Mutating a nanobody against an aldo/keto reductase

The target is an aldo/keto reductase from Alphaproteobacteria, possibly a single domain of it: MLKKPMSAIAVAPVAAVQSEYSLATRAPELGLVQECARQGTALVAFSPLGRAFLTDRPIEAERVPTLAWMKSNPRFLSPNYEANIAATDRFRALAAEMGEPAAALAIAWLLAQGSQILPIPGTRSVAHFRECVRGTELALSTEDLARIEEALPVGWAHGDRYSVGQYVGPERYC

The starting binder is a nanobody: QVQLVESGGGLVQVGGSLRLSCVVSGSVSRIYLMGWYRQAPGKRREMVADIYSSGSTEYAGSVKGRFTISRDNAKKTSYLQMNNVKPEDTGVYYCRLVSEKVYWGQGTQVTVSS

Predicted structure:
Amino acid sequence: MLKKPMSAIAVAPVAAVQSEYSLATRAPELGLVQECARQGTALVAFSPLGRAFLTDRPIEAERVPTLAWMKSNPRFLSPNYEANIAATDRFRALAAEMGEPAAALAIAWLLAQGSQILPIPGTRSVAHFRECVRGTELALSTEDLARIEEALPVGWAHGDRYSVGQYVGPERYC
Amino acid sequence: QVQLVESGGGLVQVGGSLRLSCVVSGSVSRIYLMGWYRQAPGKRREMVADIYSSGSTEYAGSVKGRFTISRDNAKKTSYLQMNNVKPEDTGVYYCRLVSEKVYWGQGTQVTVSS
């Protein structure tokens, strides 16, 4: 999980910068999204589905303790986990009302934030991949974007995106 | 095939109580949201209450504190408990289900008399 140090840009042109960016992690909107647009640099958005919170199948509470690094992540600990499920229920219902998979809506929203943004959803499932591809086909109106923002306003996520132990290296400043 | 069957509507005196039920018959892939909407004559259909799969609820301001939505997952049923009813609660109440698509019930009349 990397946010490239700015010193690499000073030595050579940087075609892409990788950062965590999604409806669940919007810190790149505090400058990185805009700078990538100005420089002609692609913003490679990893974890664009908020570690499954932004899908129709979030990681089940029973599975979290079995996932070594996930079990200490603040967003997956009670009571944050339950609050995050409740908050994303509104998003899942909104996507269903629109006739779209939640993942598709999450990808579509991310792409709507700028042409420089390249989501990289992690999946080995053909079905999940197709849901993400569907997101590239959606055209979100201003009203659609407003409804998504109402369902998941900036700062909605309960808990830090990483535990203290997961904040290592340059990502500590995200 | 998928049908929402409402029951429990009728005549109720101001200040009284009424309980509406909505049963989902048929197979749906997943229930994201069950809710109740209402429509008074000459007005738009308006949201009354929603209950999400996590159990969290939302209410229209005009009914908050008086109405309670609940669900029984085993019976695929939502309930709307209407307490301390007022004349403005009169209307046709529609059950709503968000699943693979949005389903509506045919509606049940609630009439609040003084």

The site is a helical stretch of the target where small, nonpolar Ala93 and Ala96 lie among charged Asp89, Arg90, Arg92 and Glu97, beside a loop bearing Asp56 and Arg57. Numbering runs sequentially along each chain, without an antibody scheme. Every structure and outcome here comes from computational prediction rather than experiment. Each candidate mutates the current lead, the best binder so far.

What do p.Val98Phe and p.Ser99Gly do in CDR3? Val98 rests against target Ala96 and Glu97, while Ser99 grazes Ala96. The pair is predicted to be severely damaging. No reliable binding pose emerges, so the cause is a guess: the ring may be too bulky, or glycine may loosen the loop.

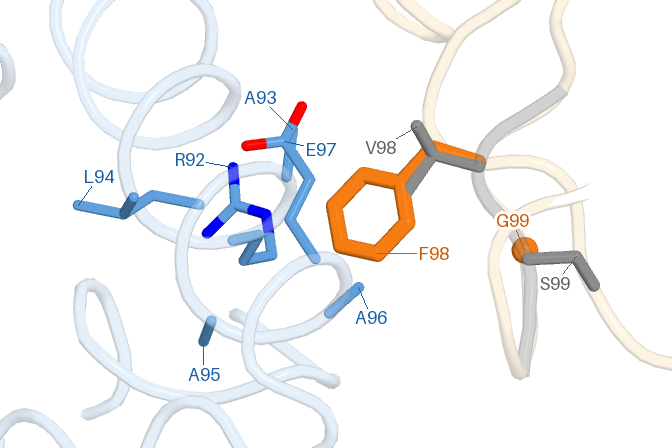
Mutations p.Val98Phe and p.Ser99Gly are overlaid on the earlier pose near target Ala96 and Glu97, with old side chains gray, new ones orange and target residues blue. Dashes in these pictures mark polar contacts in a single prediction; a bond that most other predictions lack is treated as absent in the text.

How do p.Tyr52Met and p.Ser54Thr fare in CDR2? Tyr52 lies against target Asp89, Arg90 and Ala93, and Ser54 hydrogen-bonds to Asp89 through backbone and side chain. This candidate is computed to be strongly unfavorable. It cannot be placed with confidence, perhaps because methionine lacks a flat aromatic face or threonine's methyl crowds Asp89.

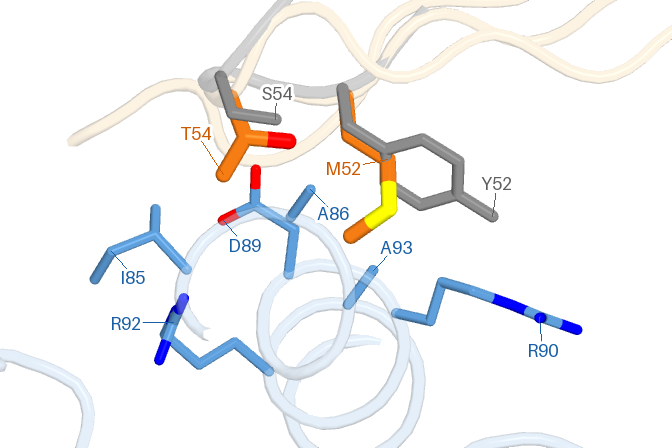
Mutations p.Tyr52Met and p.Ser54Thr appear on the earlier pose beside target Asp89, Arg90 and Ala93.

What about p.Ser53Arg with p.Val102Ile? Ser53 in CDR2 hydrogen-bonds to target Asp89, and Val102 in CDR3 touches Glu97. The mutations are expected to reduce affinity sharply, and leave the pose uncertain. Although arginine complements aspartate in charge, it may not fit where a short hydroxyl side chain does.

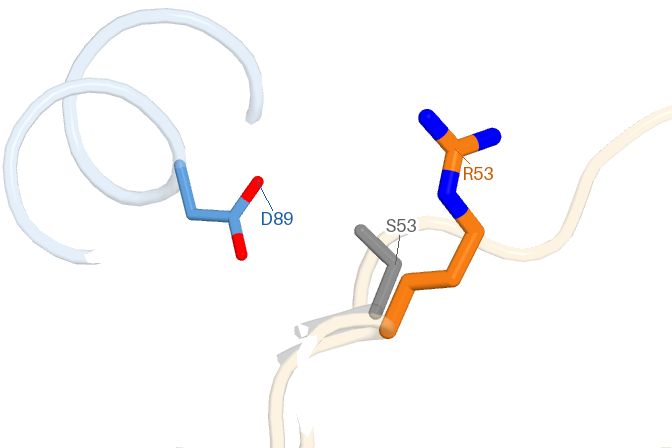
Mutation p.Ser53Arg is set on the earlier pose with target Asp89.

How does the binder respond to p.Arg30Phe and p.Ser56Tyr? Arg30 in CDR1 hydrogen-bonds to the backbone of target Asp56, near the similarly charged Arg92. Ser56 in CDR2 brushes target Ala86. The change is predicted to be very harmful, with no dependable pose. Losing the polar contact or adding bulky rings may outweigh any relief of repulsion.

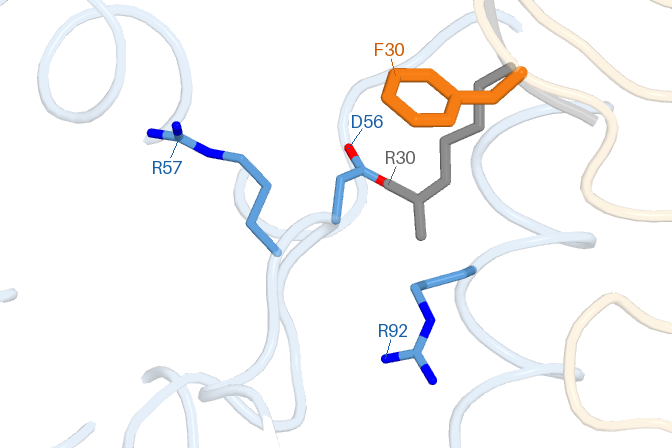
Mutation p.Arg30Phe is overlaid on the earlier pose near target Asp56, Arg57 and Arg92.

What follows from p.Ser53His and p.Ser54Ile? Both CDR2 serines hydrogen-bond to target Asp89. Replacing them is computed to be highly unfavorable. No convincing complex forms, plausibly because larger side chains displace the hydroxyls that suit this carboxylate.

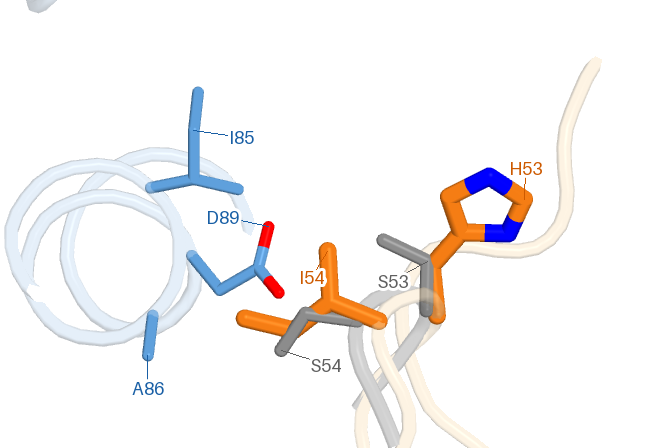
Mutations p.Ser53His and p.Ser54Ile appear on the earlier pose with target Ile85, Ala86 and Asp89.

And p.Ser54Arg with p.Arg96Leu? Ser54 bonds to target Asp89, while Arg96 in CDR3 forms a salt bridge with target Glu97. Affinity is expected to fall steeply, and the pose is unresolved. Leucine cannot replace the charge pairing, though a long arginine at position 54 could also be responsible.

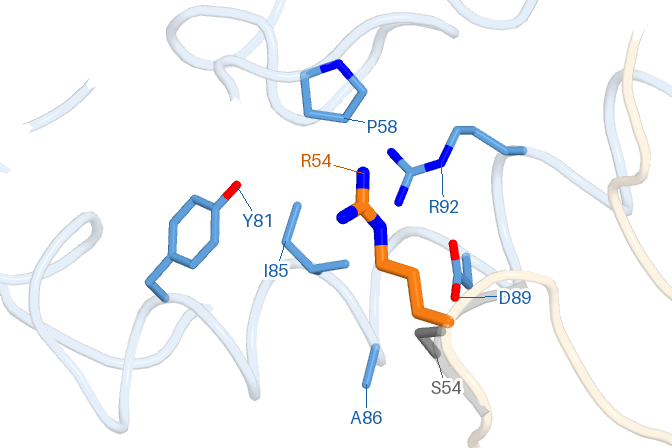
Mutation p.Ser54Arg is set on the earlier pose among target Ile85, Ala86, Asp89 and Arg92.

What happens with p.Arg30Gly and p.Leu33Asn in CDR1? Arg30 reaches the backbone of target Asp56, and Leu33 leans on Ala93. This candidate is predicted to be badly damaging and has no trustworthy pose. Glycine gives up arginine's reach, and polar asparagine may be a poor neighbor for alanine's methyl.

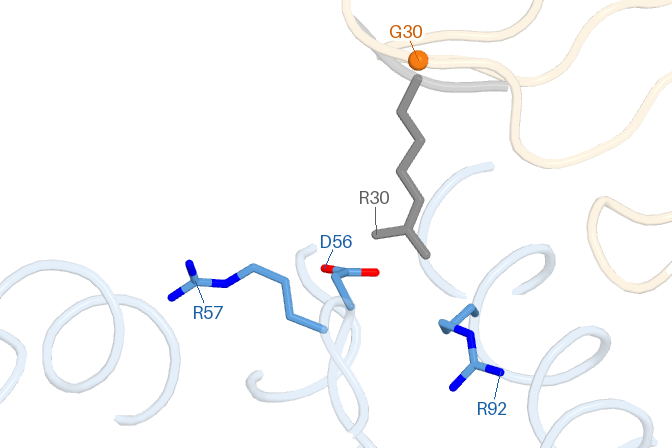
Mutation p.Arg30Gly appears on the earlier pose near target Asp56, Arg57 and Arg92.

What comes of p.Leu33Thr and p.Ser56Glu? Leu33 meets target Ala93, and Ser56 only skims Ala86. The result is computed to be far less favorable than the starting design, still the current lead. With no firm pose, one can only suppose that position 33 prefers a nonpolar residue, or that target Asp89 repels the glutamate.

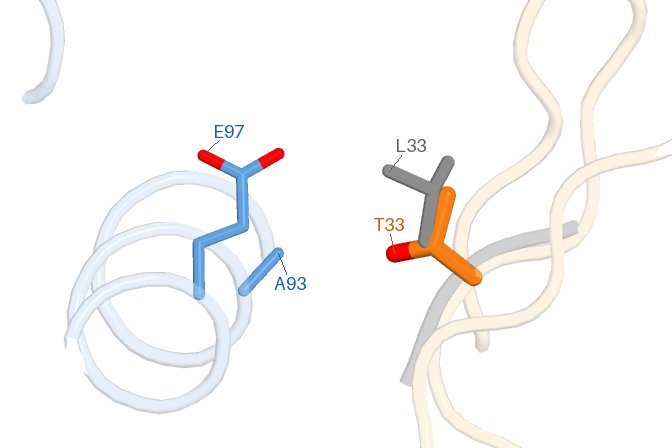
Mutation p.Leu33Thr is overlaid on the earlier pose beside target Ala93 and Glu97.

How do p.Tyr52Trp and p.Glu100Arg fare? Tyr52 covers target Asp89, Arg90 and Ala93, whereas Glu100 in CDR3 has no consistent contact. The pair is predicted to be advantageous and becomes the current lead. Trp52 lies against Arg90 and Ala93. Arg100 touches target Asp56 and forms salt bridges with it and Glu131, despite the nearby positive Arg57.

Elsewhere, binder Arg30 trades its Asp56 bond for a salt bridge to Asp89, binder Tyr32 gains contact with Asp89 while losing its Asp56 hydrogen bond and Ala96 contact, and binder Val98 reaches Ala93. The broader ring and the charge reversal near acidic residues may both help, but their effects cannot be separated.

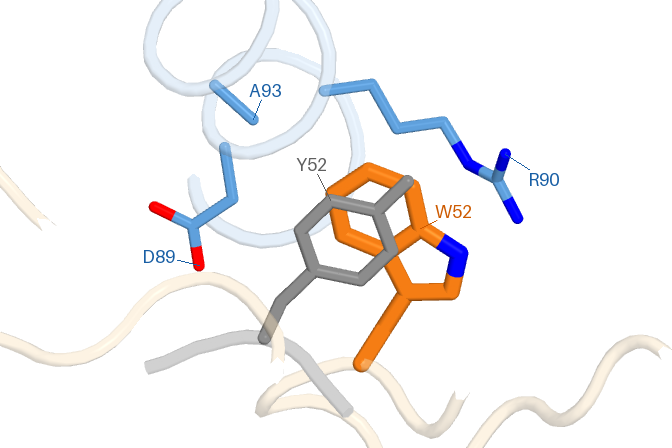
Mutation p.Tyr52Trp is shown with target Asp89, Arg90 and Ala93.

What do p.Ser29Asp and p.Val98Ile do? Ser29 in CDR1 makes no lasting contact, and Val98 now rests on target Ala93. The mutations are predicted to be tolerated, with about no change, and are not carried forward. Asp29 stays clear of the target, while Ile98 spans Ala93 and Glu97, an added contact that brings no evident gain here.

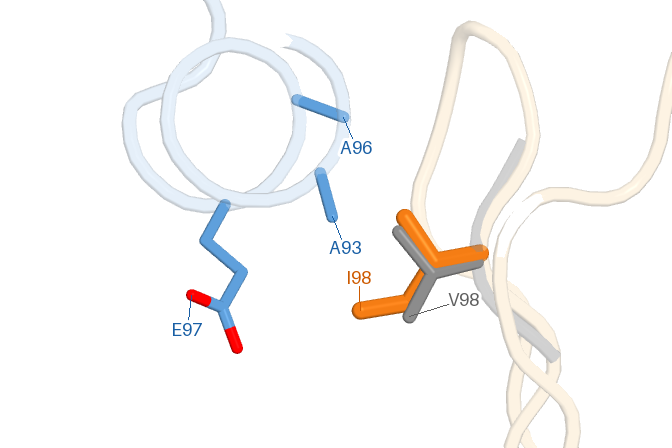
Mutation p.Val98Ile is shown with target Ala93, Ala96 and Glu97.

What if p.Val98Ile comes with p.Leu33Ala instead? Val98 touches target Ala93, and Leu33 has no steady partner in the current lead. This combination is expected to enhance affinity, and both mutations are kept. Ile98 again reaches Ala93 and Glu97, Ala33 makes no stable contact, and binder Arg30 now also nestles against Asp89. Trimming position 33 may let the loops settle, or Asp29 may have masked a benefit of isoleucine. The contacts do not decide between these.

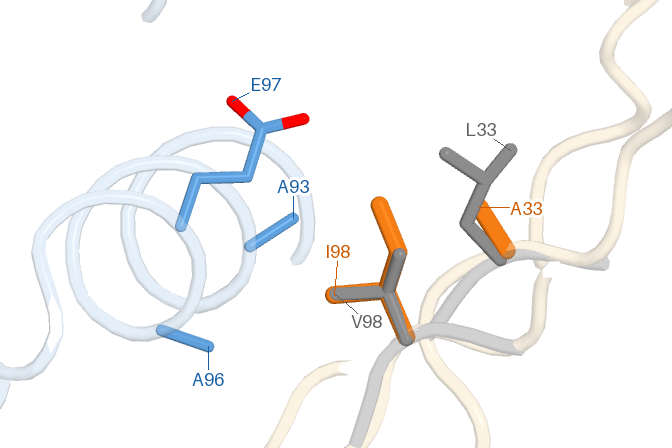
Mutations p.Val98Ile and p.Leu33Ala are shown with target Ala93, Ala96 and Glu97.

What is the effect of p.Glu58Asp and p.Val102Ile? Glu58 in CDR2 forms a salt bridge with target Arg90, and Val102 sits against Ala96 and Glu97. This candidate is computed to be unfavorable and is set aside. Asp58 keeps the bridge and binder Ser56 gains a hydrogen bond to Arg90, but Ile102 loses Glu97 and binder Arg30 loses its snug fit against Asp89. The lost packing may outweigh the new bond.

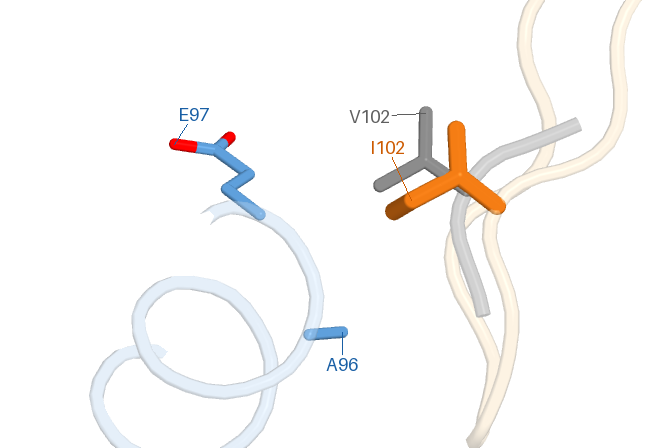
Mutation p.Val102Ile is shown with target Ala96 and Glu97.

How does CDR3 take p.Ile98Phe and p.Arg100Lys? Ile98 contacts target Ala93 and Glu97, and Arg100 now rests on Asp56, close to Arg57. The pair is predicted to be very harmful, leaving no credible pose. Phenylalanine may again crowd the helix, and lysine keeps the charge but lacks arginine's flat, hydrogen-bonding tip.

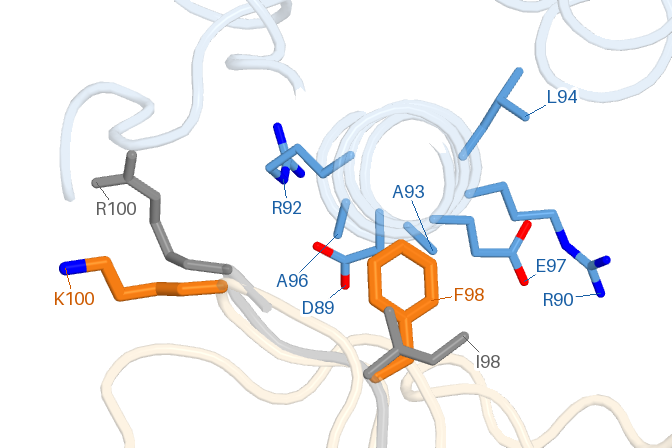
Mutations p.Ile98Phe and p.Arg100Lys appear on the earlier pose near target Ala93, Ala96 and Glu97.

What about p.Ile98Met with p.Ser99Pro? Ile98 lies across target Ala93 and Glu97, and Ser99 lightly meets Ala96. These are expected to reduce affinity greatly, and the binder's placement becomes uncertain. Proline may distort the loop, or flexible methionine may fit less well than a compact, branched residue.

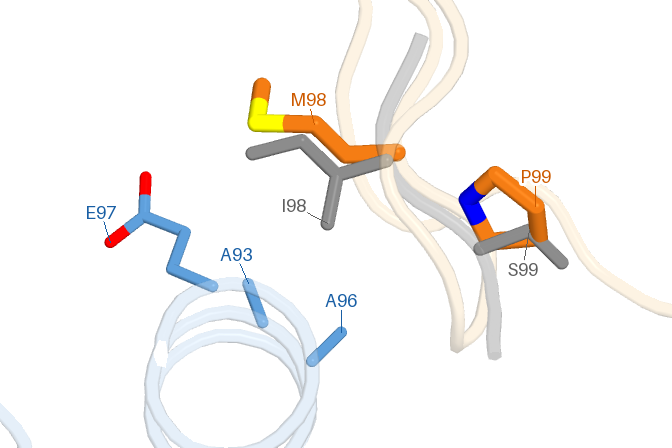
Mutations p.Ile98Met and p.Ser99Pro are set on the earlier pose with target Ala93, Ala96 and Glu97.

What results from p.Ile98Val and p.Val102Lys? Ile98 touches target Ala93 and Glu97, and Val102 touches Ala96 and Glu97. The candidate is computed to be strongly unfavorable, with no reliable pose. Earlier leads carry Val98, so lysine is the likelier cause: its long, charged chain may spoil close packing despite the neighboring glutamate.

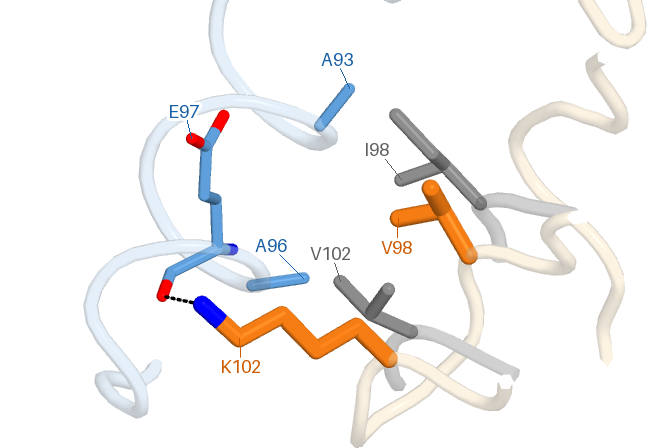
Mutations p.Ile98Val and p.Val102Lys are shown with target Ala93, Ala96 and Glu97.

The best design carries p.Leu33Ala, p.Tyr52Trp, p.Val98Ile and p.Glu100Arg. It is computed to be far more favorable than the start, with a confidently modelled interface: QVQLVESGGGLVQVGGSLRLSCVVSGSVSRIYAMGWYRQAPGKRREMVADIWSSGSTEYAGSVKGRFTISRDNAKKTSYLQMNNVKPEDTGVYYCRLISRKVYWGQGTQVTVSS

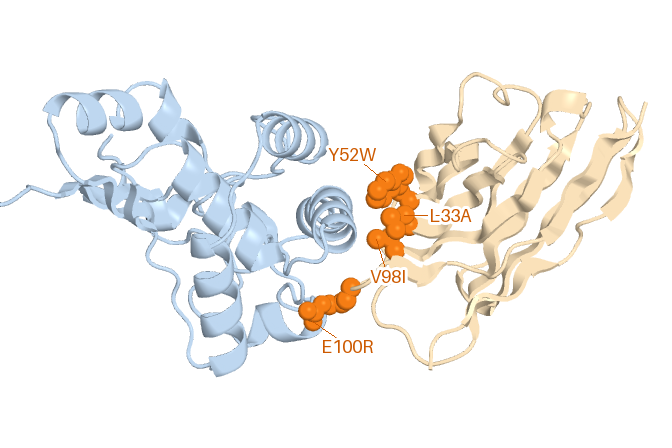
The whole final complex shows the target in pale blue, the binder in pale orange and side chains that differ from the start as orange spheres.

What, then, does this target want from a binder? The predictions favor nonpolar packing over its Ala93 and Ala96, from aromatic residues at binder positions 32 and 52 and compact, branched ones at 98 and 102. Around that patch they favor complementary polar partners: binder Arg30 and Ser53 for target Asp89, Glu58 for target Arg90, Arg96 for target Glu97, and Arg100 beside target Asp56. Position 33 can be as small as alanine.

The predictions argue against enlarging the CDR2 serines, removing Arg30 or Arg96, making position 33 polar, and placing phenylalanine or methionine at 98, glycine or proline at 99, or lysine at 102. Because every candidate changes two residues, each single-position preference remains an inference.